# A minibinder against a MarR family regulator

A tyrosine stands where a strip of nonpolar side chains meets a cluster of charged ones, offering both a ring to lean on and a hydroxyl to hydrogen bond with. It belongs to the target, a MarR family transcriptional regulator from Eubacteriales, and the binder facing it is a three-helix protein of 90 residues. All structures and binding outcomes here come from computational prediction, and none from experiment.

Target sequence: MNSRTELLFGIRRIVKFYELLLKPVCLQYGLSHMEAEILAFLHNNPGRDTASDIVELRMFKKGNVSQAADSLIERGFLTRERDLGDRRKSHLHLTEASQEILREIERARLSFQAQLFSGFSEDEYQLFQSLNSRIFENALTGLENKGGHTKHKSRIQSSNSKE

Starting binder sequence: MDFFDFDDEEGEEYMERAMRVLRGLFDAIMEYIKEIEDAKGDPEEQERLNEQLDFALILFVNIFIVLFVYGDARFREEAKRLFYEILKAF

Predicted structure:
Amino acid sequence: MNSRTELLFGIRRIVKFYELLLKPVCLQYGLSHMEAEILAFLHNNPGRDTASDIVELRMFKKGNVSQAADSLIERGFLTRERDLGDRRKSHLHLTEASQEILREIERARLSFQAQLFSGFSEDEYQLFQSLNSRIFENALTGLENKGGHTKHKSRIQSSNSKE
Amino acid sequence: MDFFDFDDEEGEEYMERAMRVLRGLFDAIMEYIKEIEDAKGDPEEQERLNEQLDFALILFVNIFIVLFVYGDARFREEAKRLFYEILKAF
Repeated sequence: MNSRTELLFGIRRIVKFYELLLKPVCLQYGLSHMEAEILAFLHNNPGRDTASDIVELRMFKKGNVSQAADSLIERGFLTRERDLGDRRKSHLHLTEASQEILREIERARLSFQAQLFSGFSEDEYQLFQSLNSRIFENALTGLENKGGHTKHKSRIQSSNSKE
Repeated sequence: MDFFDFDDEEGEEYMERAMRVLRGLFDAIMEYIKEIEDAKGDPEEQERLNEQLDFALILFVNIFIVLFVYGDARFREEAKRLFYEILKAF
């Protein structure tokens, strides 16, 4: 259990570290974490600008997204444009006021990545990404063949067959 | 091409696939936790199940890092949610 505990608390430290680095930007602009993530989402996904697009990805509850978007609109970081042709669509647009916030969020994200991999050689970093990609693709192949589980991969089962 | 140097559509598809893998690992982890509890009194079965759980957790950590570090807000928040559900189960 010691190695299992190290894995779980390691993930928790990674999450807390990201939140720590984002917190100064949130405090400076009076943003909640969700408000900052909504701004970042709209910036990185310009074709997905409705509240339904944000909710569709199962990330946030619809009510919470609506409240955060309304707060951002009231504070001048977003505008809303109603789609009169489709009663369900209301488009959210980033304003010029949000651009400095977005630059600060991006700086925090890049700092998080750089600090998380601090001390890695370039070769170590490239190997990590390569091995990670290979594991990911092998798992996807297994899920596609089995319908959502990796238990069908014979190589993994062979390594456990000493019993 | 650099690792994780995708255009916007390739990167989104990659992250969507990673998220599907993470959900599958989450489901397996939660099932193993339940099966270990159900195997009380069978030390050999519990040991086998704990080995499977440990392997699934190692894979979960790896895919979590991909989504949390390189994914956008939607992937970070969902990965975090799944992690905290696992943590609560222990």

The tyrosine is target Y18. Each step mutates the binder and compares it with the reference, the best design up to that point.

## The end of helix 2 and the N-terminal loop

E16R+Y70L ranks higher than the starting design and becomes the reference. In helix 1, binder E16 only grazes target R48, and the arginine has no stable partner. At the end of helix 2, binder Y70 lies against target Q113 and F117 and hydrogen bonds to target Y125; leucine keeps the packing without the bond. The pose shifts, bringing binder F6 and Y14 onto target Q129 while binder V66 and D72 leave target N132 and N45. The smaller leucine may let the binder settle differently, but neither mutation is tested alone.

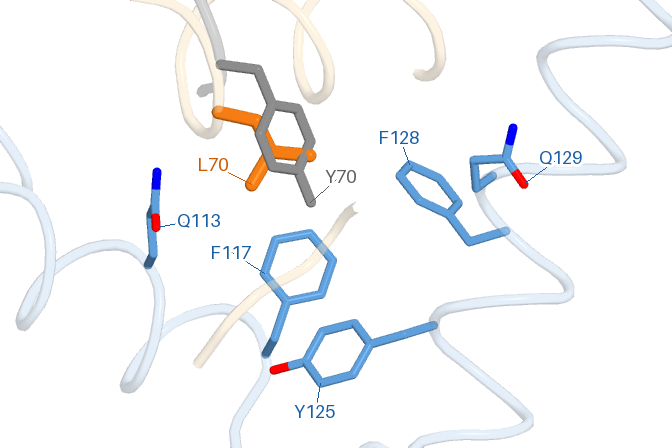
Y70L with target Q113, F117, Y125, F128 and Q129, showing the old side chain in gray, the new one in orange and target residues in blue. These views use one predicted model apiece and draw its polar contacts as dashes; the text counts only contacts that most of the models share.

A28Y+L59W is expected to reduce affinity, so the reference stays. Position 28 in helix 1 has no steady contact as either residue. In helix 2, tryptophan turns a glancing contact with target I135 into real packing, but binder L70 loses target Q113 and binder E77 loses target E37. The added bulk may disturb the fit elsewhere.

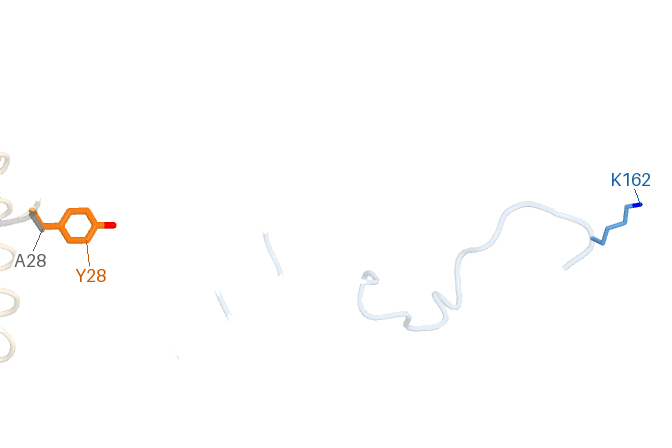
A28Y with target K162.

F6Q leaves the ranking about where it is and is not adopted. Binder F6, in the N-terminal loop, rests on target Q129, whereas glutamine merely brushes Q129 and Y125. Binder F4 also comes off Q129. Losing this packing at no clear cost suggests that the ring at position 6 contributes little.

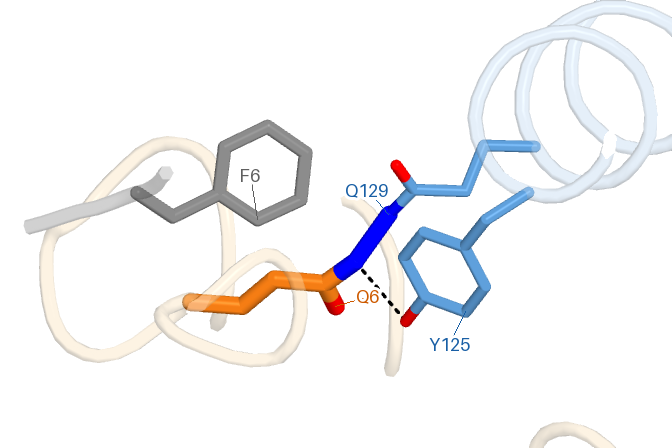
F6Q with target Y125 and Q129.

With F4M+V69L, the design ranks far lower. In the reference, binder F4 in the loop touches target Q129, and binder V69 in helix 2 nestles among target F112, Q113, L116 and F117, its backbone hydrogen bonded to Q113. The mutant cannot be placed on the target with confidence, so its contacts are unknown. Leucine may be too long for so enclosed a site, though F4M could share the blame.

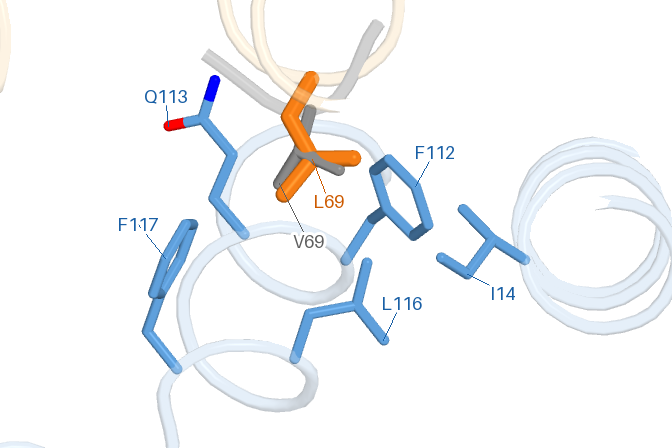
V69L with target I14, F112, Q113, L116 and F117.

## The faces of helices 1 and 3

G24D+R76W is expected to reduce affinity sharply. Binder R76, in helix 3, lies along target Y18, hydrogen bonds to it and forms a salt bridge with target E37. Tryptophan packs against both but makes neither polar interaction, a plausible source of the drop. In helix 1, aspartate replaces a glycine with no steady contact and places a charge just within reach of nonpolar target L143, which could also hurt.

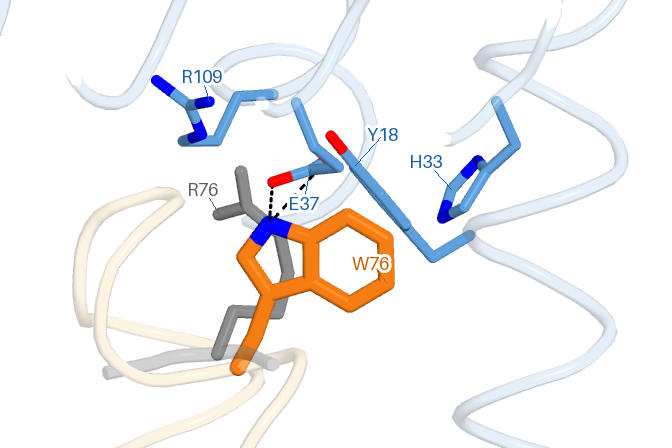
R76W with target Y18, H33, E37 and R109.

Y14W+Y84W ranks below the reference. In helix 1, binder Y14 contacts target Q129 and F136 and hydrogen bonds to the Q129 backbone. Tryptophan keeps the packing, adds target N132 and bonds to target S133 instead. In helix 3, position 84 trades faint contacts with target R12, V15 and K16 for packing on target M59, while binder E77 and K80 slip off target E37 and V15. These exchanges do not clearly explain the decline.

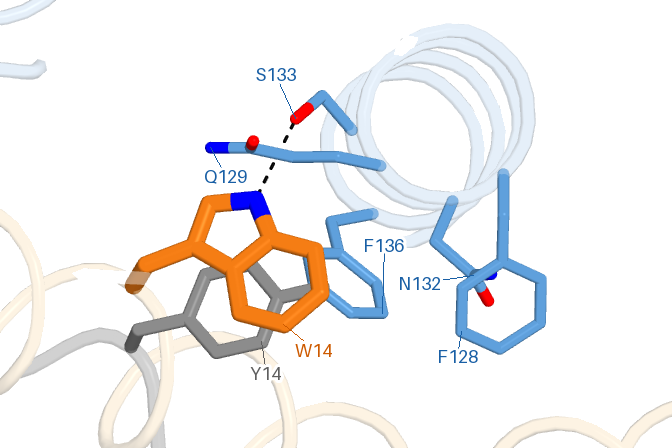
Y14W with target F128, Q129, N132, S133 and F136.

## Around target F41, and the binder's N-terminus

F3L+R74Q makes little difference to predicted affinity, and the reference is retained. Loop position 3 touches target Y125 as either residue. Binder R74, early in helix 3, packs against target F41 and N45 and hydrogen bonds to N45, but sits near the like charge of target R48. Glutamine gives up N45, removes the repulsion and lies against target F41 and L57. The gains and losses may roughly cancel.

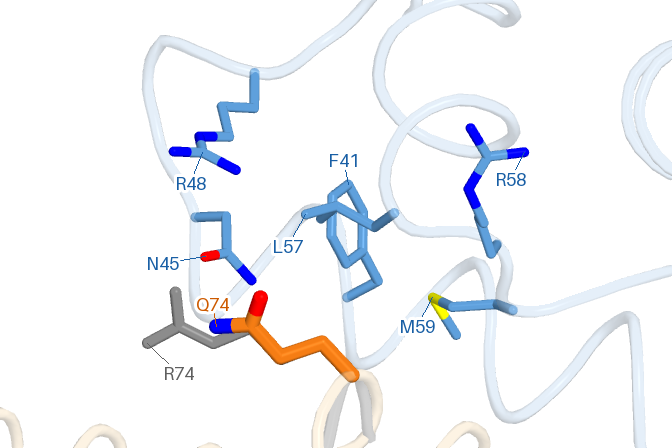
R74Q with target F41, N45, R48, L57, R58 and M59.

R74Y alone is expected to enhance affinity and is carried forward. Like glutamine, tyrosine loses the bond to target N45, avoids the repulsion from R48 and contacts F41 and L57, with binder A73 also settling on F41. Since the glutamine design makes the same exchanges without a gain, charge removal is probably not the whole explanation. A broad aromatic ring likely covers this nonpolar patch better.

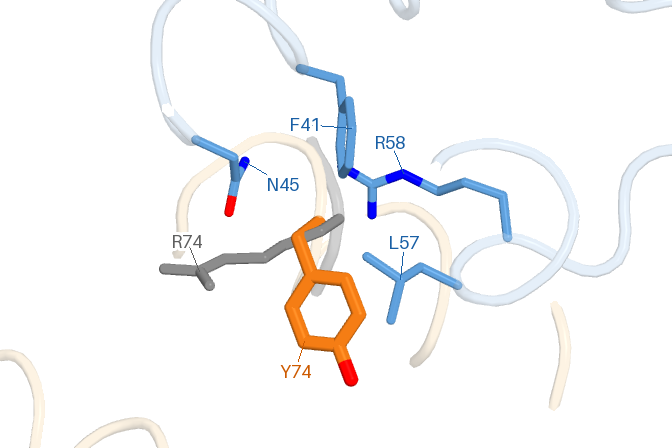
R74Y with target F41, N45, L57 and R58.

M1P ranks level with the new reference and is set aside. Neither methionine nor proline holds a contact with the target, as might be expected at the flexible tip of a chain.

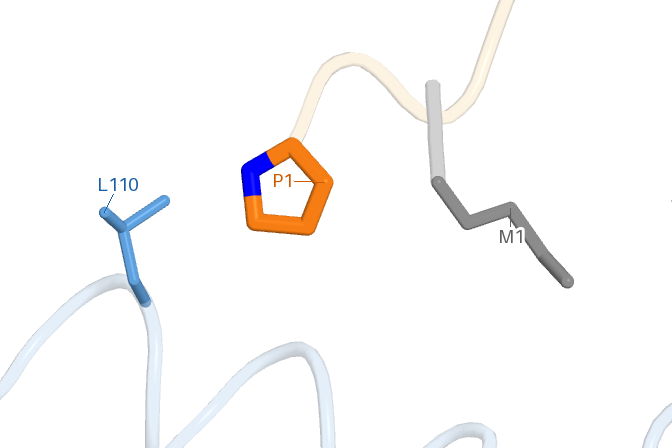
M1P with target L110, the old binder overlaid on the new pose.

## Target F136 and Y18

For R17L+A18V, the prediction is reduced affinity. In helix 1, binder R17 stretches across target F136 and L140, while leucine reaches only L140. Binder position 18 contacts F136 as either alanine or valine. Binder Y14 also loses its bond to the target Q129 backbone, and binder F3 and V66 leave target Y125 and F128. Shorter reach at 17 or crowding by the branched valine could be responsible.

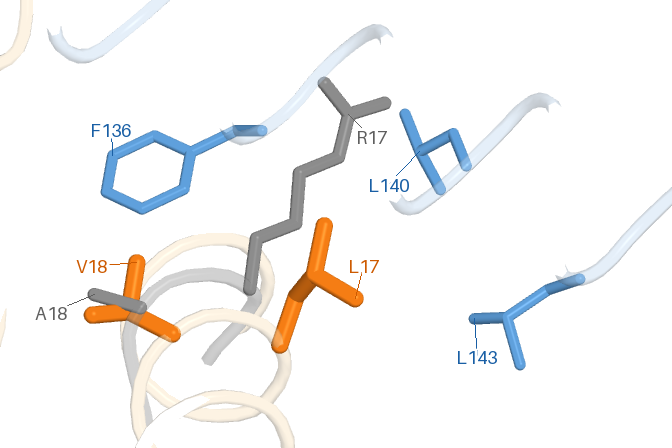
R17L+A18V with target F136, L140 and L143.

L25V+R76H falls far down the ranking. Position 25 in helix 1 goes from no steady contact to a faint one with target I156. Histidine at 76 still touches target Y18 but lacks the hydrogen bond to it and the salt bridge to target E37. Nearby, binder D72 loses target N44, and binder A73 and Y74 lose target F41. Histidine, short and mostly neutral, seems a poor substitute for arginine, although L25V may also alter the binder's own packing.

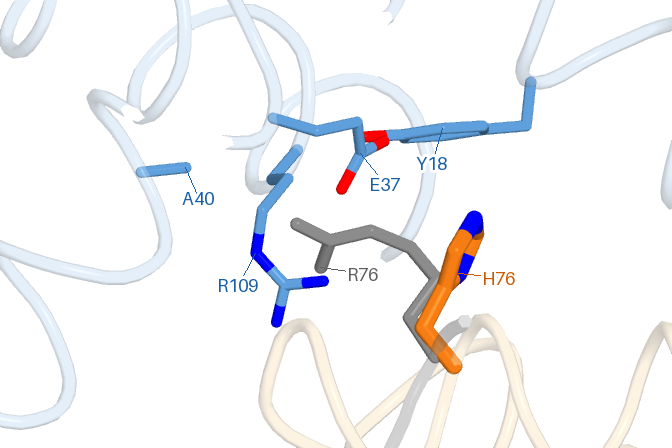
R76H with target Y18, E37, A40 and R109.

## The nonpolar strip around target I11

F64M on its own is expected to reduce affinity greatly. Binder F64, in helix 2, spans target I11 and V15, and methionine retains only I11. Its neighbors rearrange too: binder F60 leaves I11, and binder I65 moves from target I14 to I11. The rigid ring apparently fills this surface and supports the surrounding packing in a way that a flexible nonpolar chain cannot.

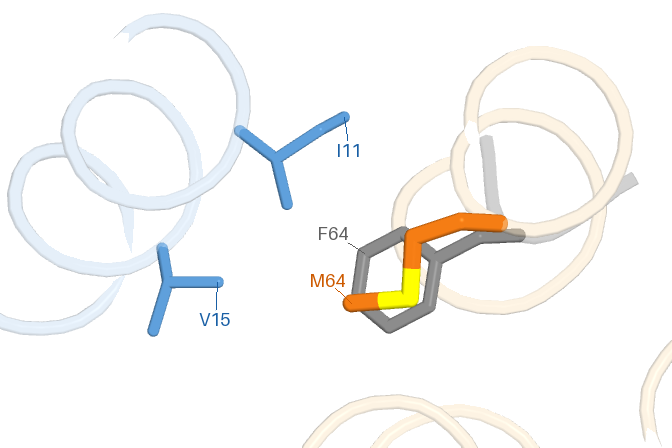
F64M with target I11 and V15.

R17H+F60S ranks much lower than the reference. Histidine in helix 1 keeps target F136 but loses L140. In helix 2, binder F60 covers target I11, while the small, polar serine makes no stable contact. Binder F3 and L70 also part from target Q113. Uncovering the nonpolar strip is a likely cause, but the pair does not separate this from the change at 17.

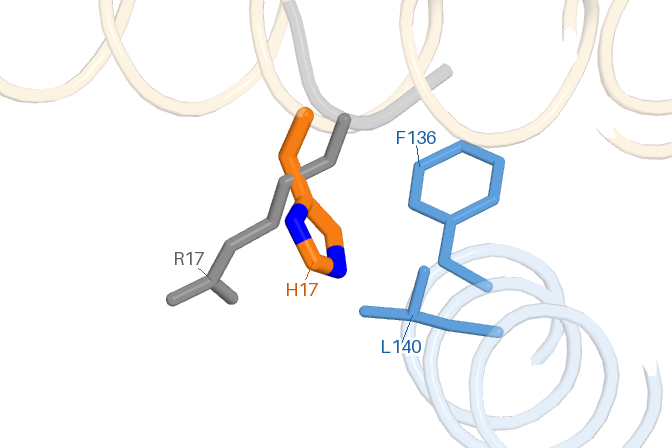
R17H with target F136 and L140.

A lower ranking follows from F83H. Binder F83, in helix 3, sits against target L8, I11 and R12. Histidine holds only I11, and farther away binder L70 loses target F117. A smaller, more polar ring probably matches these aliphatic surfaces, including the stalk of R12, less well.

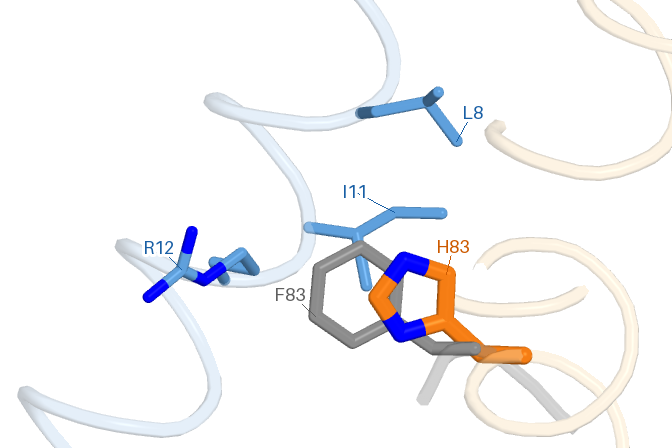
F83H with target L8, I11 and R12.

## From target Q129 across to the charged cluster

F4L+V66L is expected to reduce affinity. In the loop, leucine barely reaches target Q129, on which binder F4 rests. In helix 2, binder V66 contacts target F128, but leucine loses it and only skims target N132. Both sites pack less well, so either mutation could account for the result.

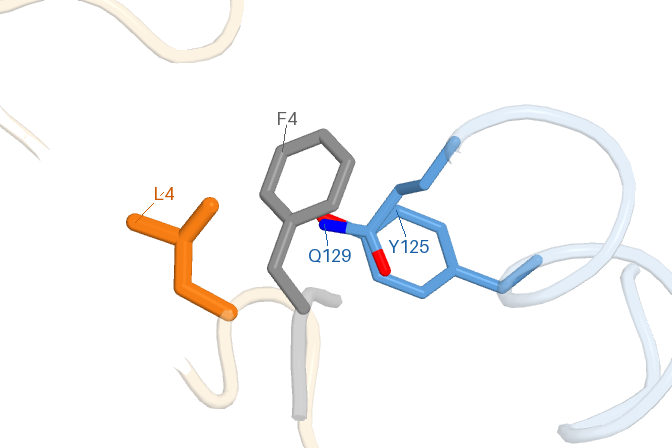
F4L with target Y125 and Q129.

E35L+R76I ranks far beneath the reference. Position 35 in helix 1 stays clear of the target either way. Isoleucine at 76 touches target Y18 but can neither hydrogen bond to it nor pair with E37, and binder A73 leaves target F41. All three replacements of R76 keep packing on Y18, lose the polar interactions and fare much worse. Each comes with another mutation, yet the shared pattern points to the arginine.

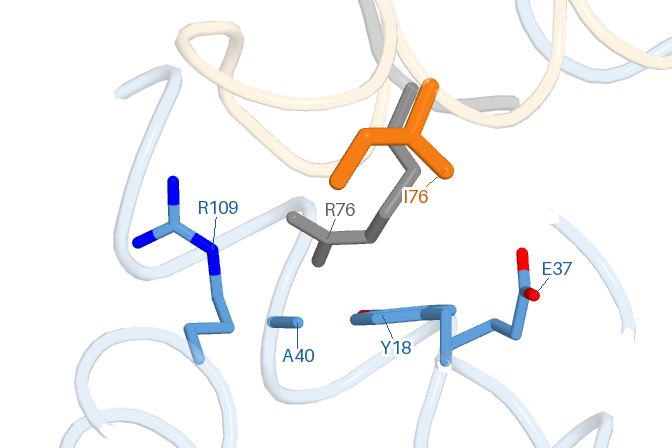
R76I with target Y18, E37, A40 and R109.

F68Y+R81Y is expected to enhance affinity and becomes the reference. In helix 2, tyrosine at 68 preserves the phenylalanine's contacts with target I14, V15, Y18 and F112. In helix 3, binder R81 hardly touches target R58, whereas tyrosine packs against R58 and M59. Binder E78 gains a salt bridge with R58, and binder K80 reaches M59. Swapping a positive charge for a ring beside a target arginine plausibly helps, though the credit cannot be divided between the mutations.

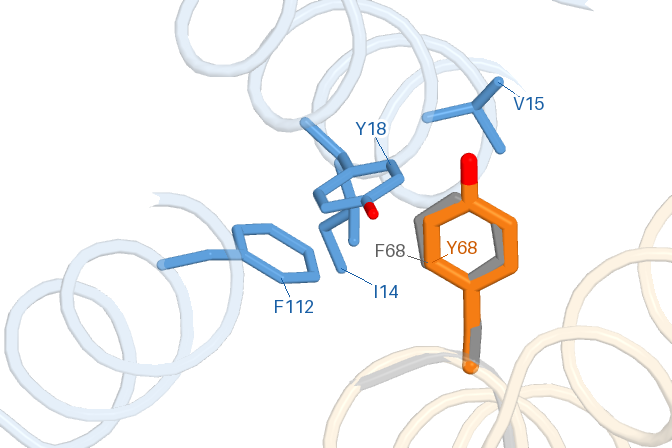
F68Y with target I14, V15, Y18 and F112.

## The whole interface

The best design carries E16R+Y70L+R74Y+F68Y+R81Y. It ranks far higher than the start, and its interface is predicted with confidence.

Final binder sequence: MDFFDFDDEEGEEYMRRAMRVLRGLFDAIMEYIKEIEDAKGDPEEQERLNEQLDFALILFVNIFIVLYVLGDAYFREEAKYLFYEILKAF

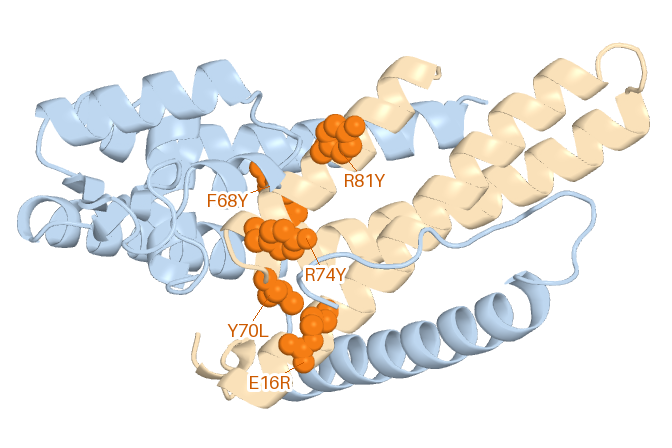
The final complex, with the target in pale blue, the binder in pale orange and side chains that differ from the start as orange spheres.

The predictions favor a nonpolar core with well-fitted shapes. The target strip of L8, I11, I14 and V15 prefers phenylalanine at binder 64 and 83, and probably at 60, with an aromatic ring at 68. Valine appears to suit binder 69, among target F112, Q113, L116 and F117, and binder 66, against target F128. Leucine serves at 70.

Beside this core, the predictions favor arginine at binder 76, which can pack on target Y18, hydrogen bond to it and pair with E37. Near target R48 and R58, designs rank higher with tyrosine replacing arginine at binder 74 and, less certainly, at 81. Helix 1 does best with Y14, R17 and A18 over target F136, although these are only tested in paired mutations. Binder positions 1, 3 and 6 appear tolerant.

The changes to avoid, by these predictions, are flexible or polar replacements for the core phenylalanines, loss of the charge at 76, and extra bulk at sites that already fit closely.